Designing a minibinder against bacterial mannose-6-phosphate isomerase

The target is a bacterial mannose-6-phosphate isomerase.

Target sequence: MKEKMKKSNFNEDIVKLAQKNDYFRRVLLTTELSQLVVMSIQPGEDIGEETHDGIDQILSIVSGAGAAMIEGVTSPVKAGSVVVVPAGTRHNFVNTGKEPLKLYTVYAPPDHKDDTVHRTKADALTDPNEQHEE

Starting binder sequence: DEEEEIRREFRRFVRNAKILIQAIRDARANGTDPDEELEEMFEELLDDFREFLEENGLDNEANRRVLEELREEFEDALQ

Predicted starting complex, target first:
Amino acid sequence: MKEKMKKSNFNEDIVKLAQKNDYFRRVLLTTELSQLVVMSIQPGEDIGEETHDGIDQILSIVSGAGAAMIEGVTSPVKAGSVVVVPAGTRHNFVNTGKEPLKLYTVYAPPDHKDDTVHRTKADALTDPNEQHEE
Amino acid sequence: DEEEEIRREFRRFVRNAKILIQAIRDARANGTDPDEELEEMFEELLDDFREFLEENGLDNEANRRVLEELREEFEDALQ
């Protein structure tokens, strides 16, 4: 259990935090049962196809345009879209626009180590802490 | 290099267009109506693609045909 769970109440403007974030992935808060993360996906990039065993993910698009691919079903996403990815569901998110795709996402329970920051997608792909298969 | 980067960007435009077309196909396969905003998203993407071709000296007959084929595929999927 990370000590950060005992921190102050988190009450922020998540839209502003997501908009200001330029990193591929930045963990904002980890509790015992959930994890709040902001992401910025560059034009032409994607998060990467994943499956999270035992972890639900709720992903909210703040700005930009893209597509969600959920168990092989493609649907568009834009500002205001929310996508719920139940545990064990194969998924990906692609930026199909010319601007960064800005979003925040909640994992339940946590998926990443607390305080994880990936400045780029390449950093995420080479992070040894992310190579642990789910 | 610069020429390879242009080729990658060309492929990205085509890929993104096909993703939006697939969203229509998947909605119909699931018995749902395609998202109303898909047409606007697709038109903006094609406008951006056309601008990319012009800026890089690639606005030729073969590439204009690529744009037309993508638009036809999108419209066919909408029917």

All structures here are models, and every effect on binding is a prediction computed from them rather than a measurement.

The first trial changes Val14 to Ile in the binder's first helix, and the variant scores about level with the starting design. Neither side chain keeps steady contact with the target, so the extra methyl group presumably has nothing there to act on. The starting design remains the parent, the best design so far, on which the next substitution is made.

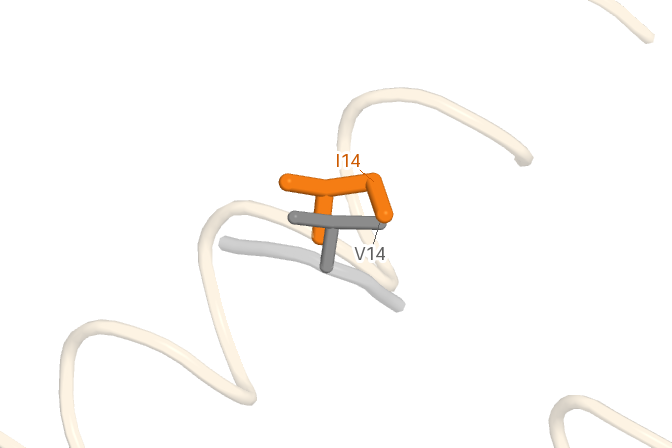
Val14 to Ile, with the old side chain gray and the new one orange; target residues are blue in the close-ups, but none is near enough to appear here. Here and below, any dashes link polar atoms that lie close in one sampled model; the text counts only contacts that most of the models share.

Changing Glu37 to Ser and Leu38 to Gln in the second helix is predicted to impair binding. In the parent, Glu37 forms a salt bridge with target Lys78, and Leu38 rests against target Pro76. The variant cannot be placed reliably on the target. Serine cannot form that salt bridge and glutamine is a more polar partner for a proline ring, so either could be responsible. Both are dropped.

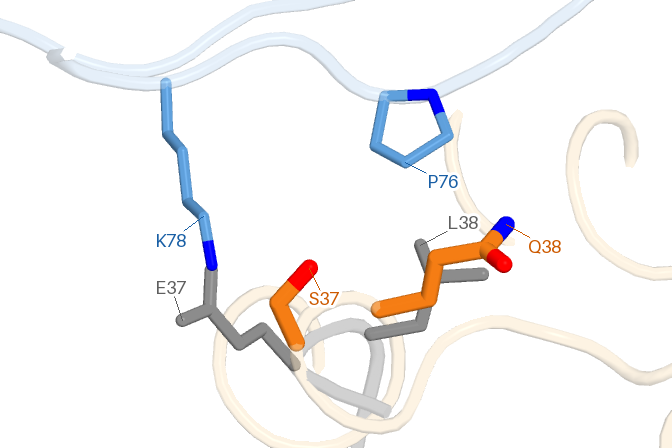
Glu37 to Ser and Leu38 to Gln, with target Pro76 and Lys78.

Next comes Pro34 to Asp, in the loop between those helices, which is predicted to bind more tightly than the parent. The proline has no steady target contact, whereas the aspartate lies against target Pro76. Binder Glu37 now reaches Pro76 too, while Asp35 lets go of it, and binder Asp26 loses its hydrogen bond to the side chain of target Thr74. Removing a rigid proline may let this end of the binder settle better around Pro76. This variant becomes the parent.

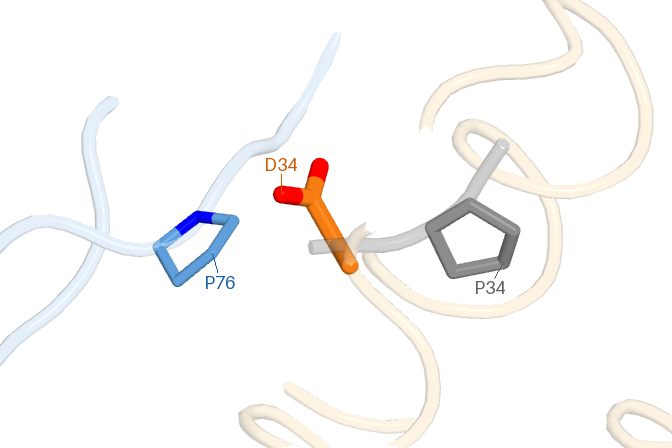
Pro34 to Asp, with target Pro76.

With Asp26 to Ile, in the first helix, the design scores far below the parent. Asp26 touches target Val73 and hydrogen bonds to the backbone of target Thr74, and the variant has no dependable bound arrangement. Isoleucine cannot make that bond, and its branching close to the backbone may fit poorly against the target strand. Asp26 stays.

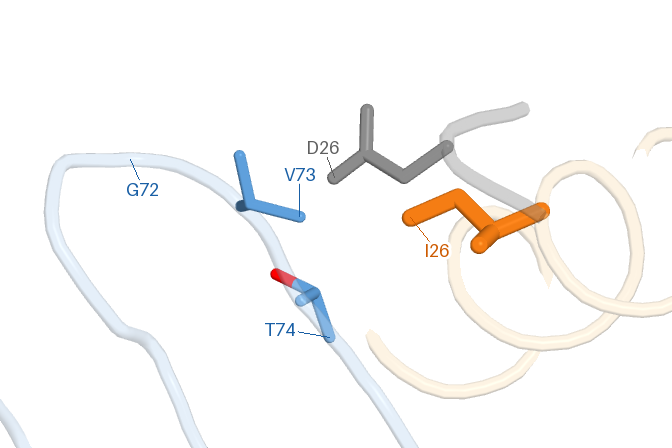
Asp26 to Ile, with target Gly72, Val73 and Thr74.

At the same position, Asp26 to Tyr is expected neither to help nor to hurt. The backbone hydrogen bond goes, but the ring lies along target Val73, Thr74, Ser75 and Pro76. Other contacts shift: binder Asn16 trades target Thr96 for a hydrogen bond to the Gly44 backbone, binder Ala23 moves from Thr74 to Pro76, binder Met41 reaches Ala65, and binder Asp34 leaves Pro76. The aspartate's bond is therefore replaceable, apparently by broad contact in an adjusted pose. The parent is kept.

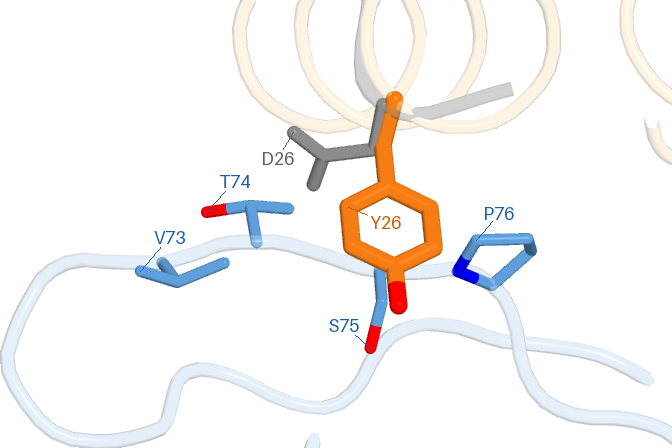
Asp26 to Tyr, with the old binder laid onto the new pose beside target Val73, Thr74, Ser75 and Pro76.

Combining Asp26 to Asn with Asp34 to Arg gives a design that is inferior by the score. Its position on the target is uncertain, so the parent's contacts with target Val73, Thr74 and Pro76 cannot be followed. Asparagine keeps the shape of aspartate without its charge, while arginine reverses the charge and adds length. Their effects cannot be separated, and neither is retained.

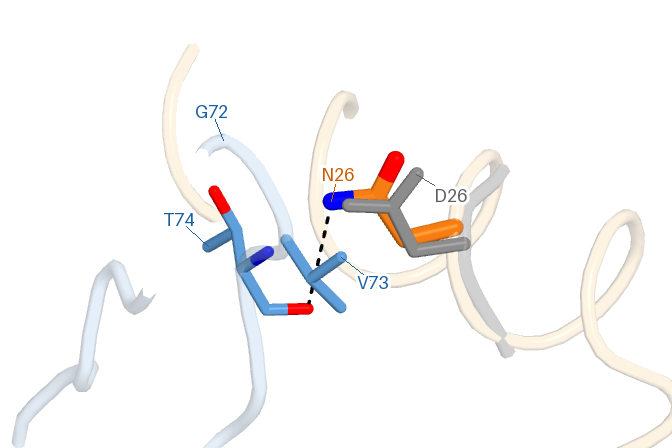
Asp26 to Asn, with target Gly72, Val73 and Thr74.

Leu38 to Met together with Met41 to Asn is predicted to bind much more weakly. Both parent residues, in the second helix, cover target Pro76, and Met41 also meets target Gly66. No convincing complex emerges for the variant. Asparagine may be too short to span this patch, or flexible methionine may fit the proline less snugly than leucine. The parent stands.

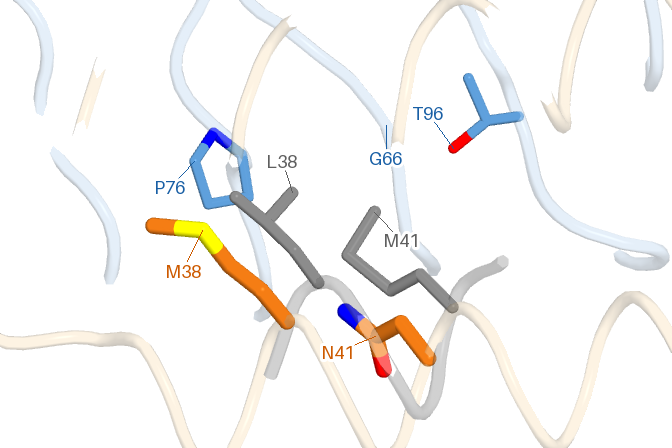
Leu38 to Met and Met41 to Asn, with target Gly66, Pro76 and Thr96.

The next trial, Ala23 to Asp in the first helix, is expected to hurt badly. The alanine's methyl group sits directly against target Thr74, and with aspartate the binder finds no well-defined placement. A likely reason is that a larger, charged group would be pressed against the target with little room and little access to water. Alanine is kept.

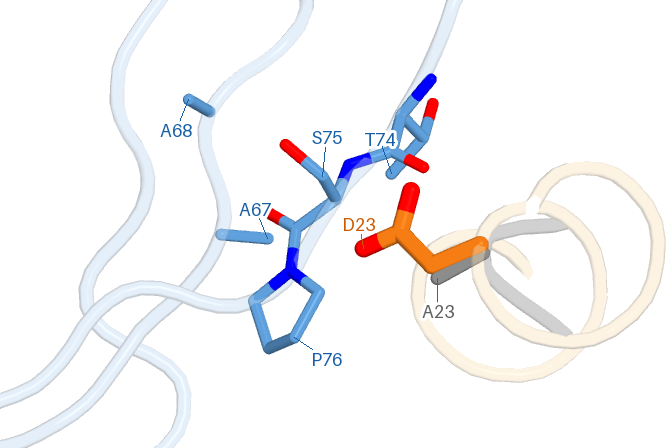
Ala23 to Asp, with the variant laid onto the earlier design's pose near target Ala67, Ala68, Thr74, Ser75 and Pro76.

When Ala23 to His is paired with Asp26 to Ala, the result again scores far below the parent. The modeled binding mode is unreliable. A ring now occupies the small site against target Thr74, and residue 26 can no longer hydrogen bond to that threonine's backbone. Either could disturb the fit, and both are discarded.

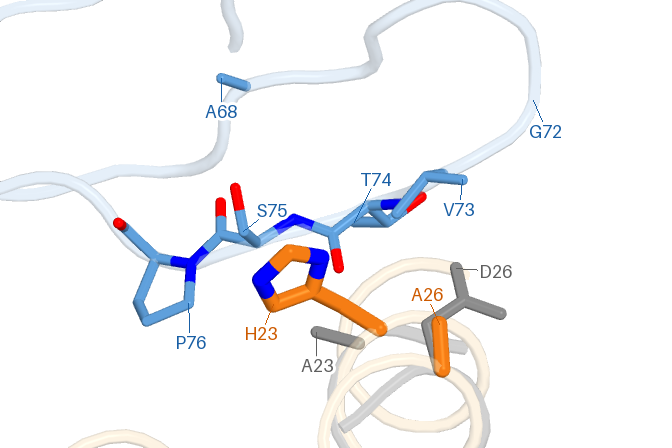
Ala23 to His and Asp26 to Ala, with the variant laid onto the earlier design's pose near target Gly72, Val73, Thr74, Ser75 and Pro76.

Ala23 to Gln with Asp26 to Leu is predicted to impair binding severely. Again the parent's hold on target Val73 and Thr74 gives way to an uncertain placement. Glutamine adds bulk, while leucine offers neither the aspartate's hydrogen bond nor the broad face of tyrosine. The pair does not reveal which matters more, and it is set aside.

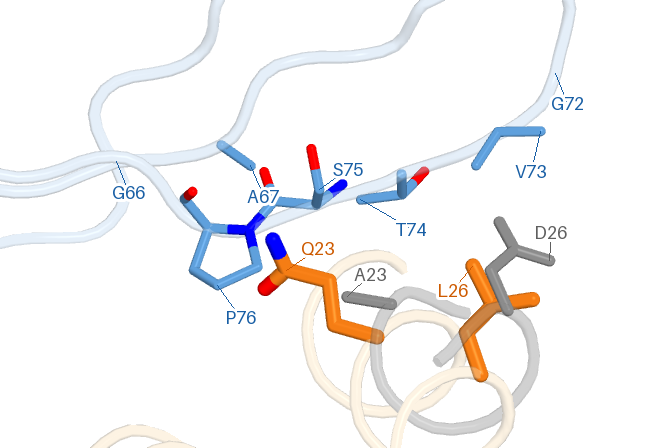
Ala23 to Gln and Asp26 to Leu, with nearby target residues including Ala67, Val73, Thr74 and Pro76.

The substitutions Leu20 to Gly and Met41 to Ile, one in each helix, make a design that is far inferior by the score. Leu20 only grazes target Thr96, while Met41 lies over target Gly66 and Pro76. The variant has no trustworthy pose. Glycine may destabilize the first helix, and isoleucine may lack the reach of methionine. Neither is carried forward.

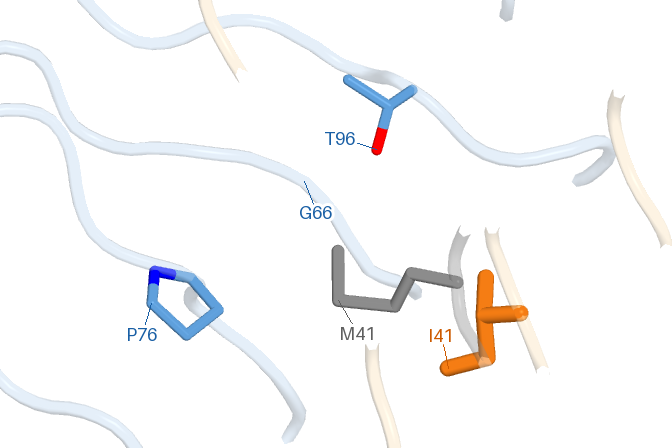
Met41 to Ile, with the variant laid onto the earlier design's pose near target Gly66, Pro76 and Thr96.

Changing the neighbors Gln22 to Thr and Ala23 to Gln is expected to hurt greatly. Gln22 has only a glancing contact with target Thr74, whereas Ala23 sits against it, and the altered binder is not positioned with any certainty. Crowding at position 23 would fit the earlier trials, though threonine is also a poorer helix former than glutamine. The parent is unchanged.

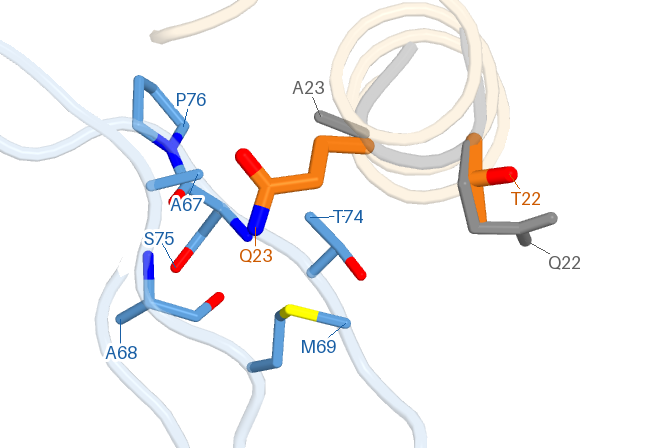
Gln22 to Thr and Ala23 to Gln, with the variant laid onto the earlier design's pose near target Ala67, Met69, Thr74 and Pro76.

On its own, Ala23 to His is predicted to bind far more weakly. The close contact with target Thr74 is replaced by no clear binding mode, so histidine is enough to spoil the prediction even with Asp26 intact. Since aspartate does the same with very different chemistry, size is the simplest explanation. Ala23 remains.

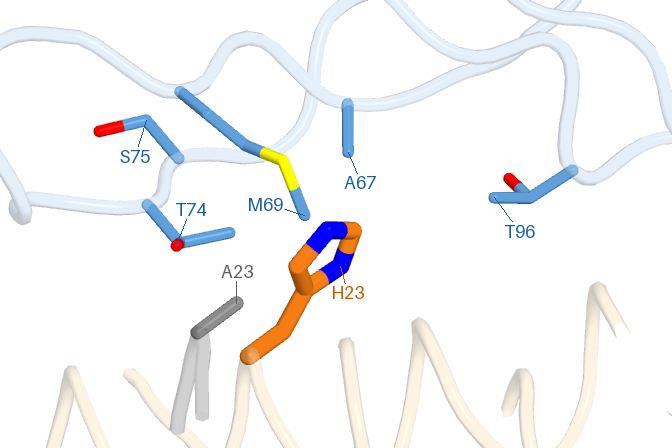
Ala23 to His, with target Ala67, Met69, Thr74, Ser75 and Thr96.

A variant carrying Arg15 to His and Leu38 to Lys scores far below the parent. Arg15, in the first helix, forms a salt bridge with target Asp46, and Leu38 covers target Pro76. The new complex is too uncertain to read. Histidine is shorter than arginine and mostly uncharged, and lysine brings a charge to a nonpolar contact, so both ends of the interface may suffer. Both substitutions are rejected.

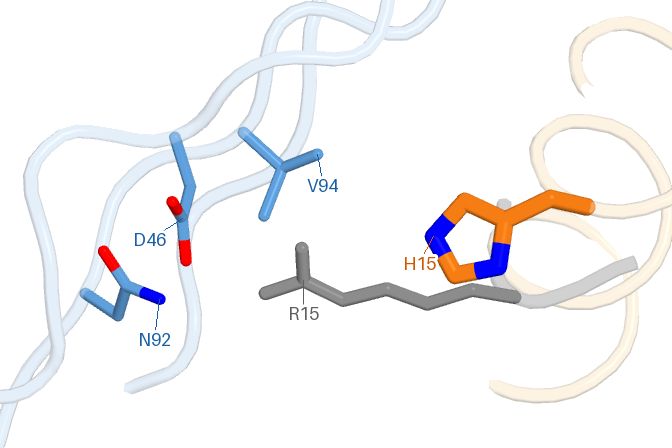
Arg15 to His, with target Asp46, Asn92 and Val94.

In the second helix, Glu37 to Leu with Glu44 to Asp is predicted to improve binding greatly. Leu37 still touches target Pro76 and Lys78, although the salt bridge to the lysine is gone. Glu44 only brushes target Lys98, and Asp44 has no steady contact. Leucine plausibly suits the proline ring and the lysine's hydrocarbon stem, and an exposed salt bridge often contributes little. Neither substitution is tested alone, however, so the gain belongs to the pair. Both enter the new parent.

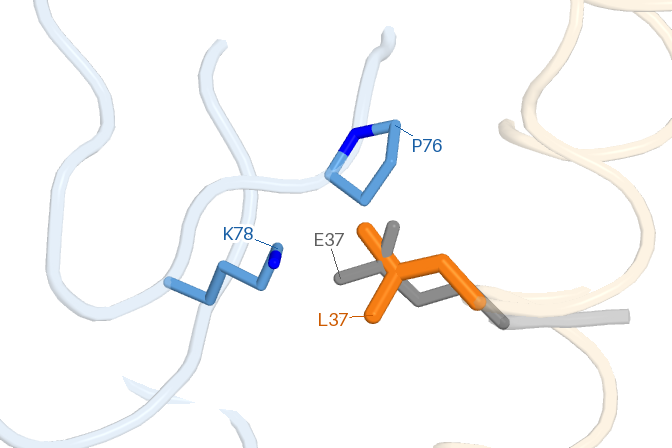
Glu37 to Leu, with target Pro76 and Lys78.

From this parent, Leu20 to Arg plus Gln22 to Thr is predicted to bind much more weakly. The original residues only skim target Thr96 and Thr74, respectively, yet the variant cannot be placed with confidence. Such light contacts do not explain the result; an effect on the binder's own helix is possible. The pair is dropped.

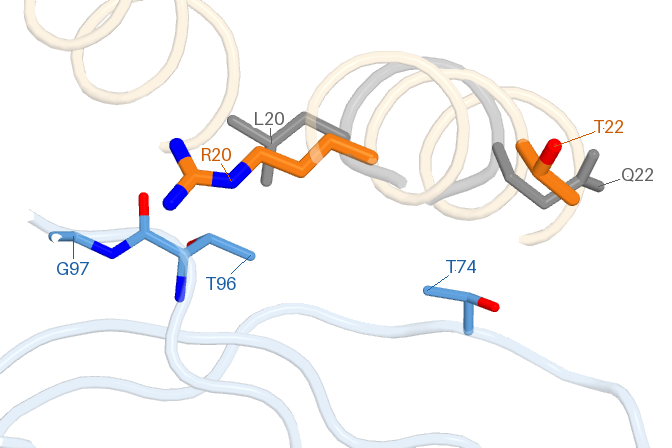
Leu20 to Arg and Gln22 to Thr, with the variant laid onto the earlier design's pose near target Thr74, Thr96 and Gly97.

Asn16 to Val, in the first helix, together with Met41 to Arg is superior by the score. Val16 keeps the contact with target Thr96, with a less polar surface. Where Met41 lay over target Gly66 and Pro76, Arg41 rests against Ala65 and hydrogen bonds to the backbones of Gly66 and Val77. Arginine's long chain and hydrogen-donating tip suit exposed backbone carbonyls. Meanwhile binder Leu37 loses contact with target Lys78, and binder Asp48 no longer lies snugly against target Lys98. Either substitution may contribute to the gain, and both pass into the parent.

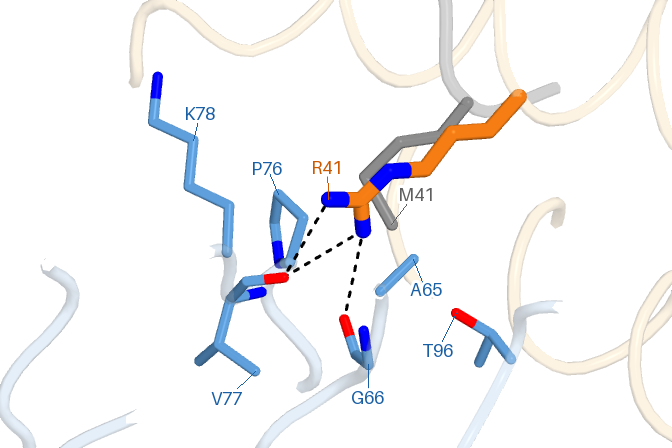
Met41 to Arg, with target Ala65, Gly66, Pro76, Val77, Lys78 and Thr96.

Changing Arg41 to Asp is expected to hurt substantially. The hydrogen bonds to target Gly66 and Val77 disappear, and the aspartate makes only faint contact with target Ala65 and Thr96. Binder Leu37 regains target Lys78, which evidently does not compensate. A short, negative side chain can neither reach as far nor donate to carbonyls, which probably explains the loss. Arg41 is kept.

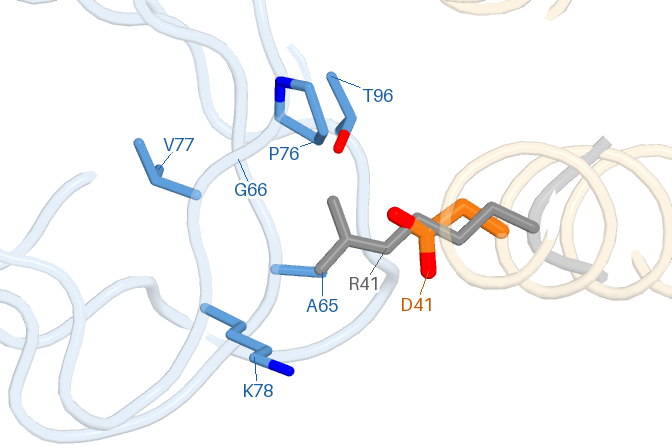
Arg41 to Asp, with target Ala65, Gly66, Pro76, Val77, Lys78 and Thr96.

The best design overall carries Asn16 to Val, Pro34 to Asp, Glu37 to Leu, Met41 to Arg and Glu44 to Asp. It scores far above the starting design, and its interface is predicted with confidence.

Final binder sequence: DEEEEIRREFRRFVRVAKILIQAIRDARANGTDDDELLEERFEDLLDDFREFLEENGLDNEANRRVLEELREEFEDALQ

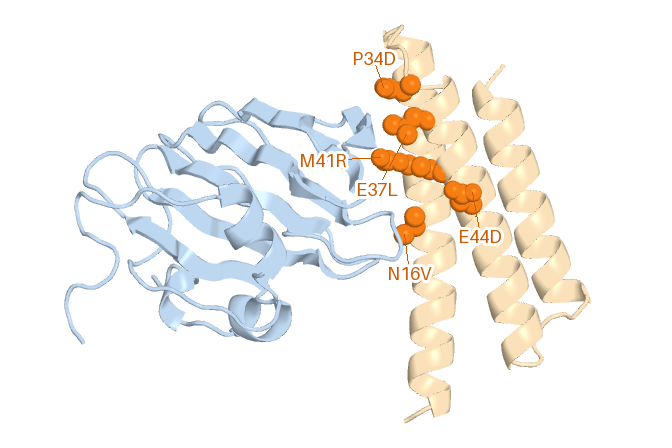
The final complex, with the target pale blue, the binder pale orange and the side chains that differ from the start shown as orange spheres.

The predictions favor a binder whose first helix fits closely along the target's strands. Alanine at binder position 23 meets target Thr74, and every larger residue tried there fares badly. Position 26 suits aspartate, which bonds to the Thr74 backbone, or about equally tyrosine, which lies along the strand, but not isoleucine. Binder Ile19 covers target Met69 and Val94, and Val16 meets Thr96. Binder Arg12 lies against target Pro43 and Gly44, while Arg15 engages the Gly44 backbone and Asp46. Positions 12 and 19 are never varied, and 15 and 16 only in pairs, so their preferences are less certain.

Around target Pro76, the predictions favor aspartate over proline at binder position 34, and leucines at 37 and 38. Position 41 appears to need a long side chain, with arginine bonding to the backbones of target Gly66 and Val77. Binder Asp48 adds a salt bridge to target Lys98, whereas the one to Lys78 is dispensable. The clearest things to avoid are bulk at 23, isoleucine at 26 and aspartate at 41. On the weaker evidence of paired substitutions, the predictions also discourage replacing Arg15, Leu20, Gln22 or Leu38.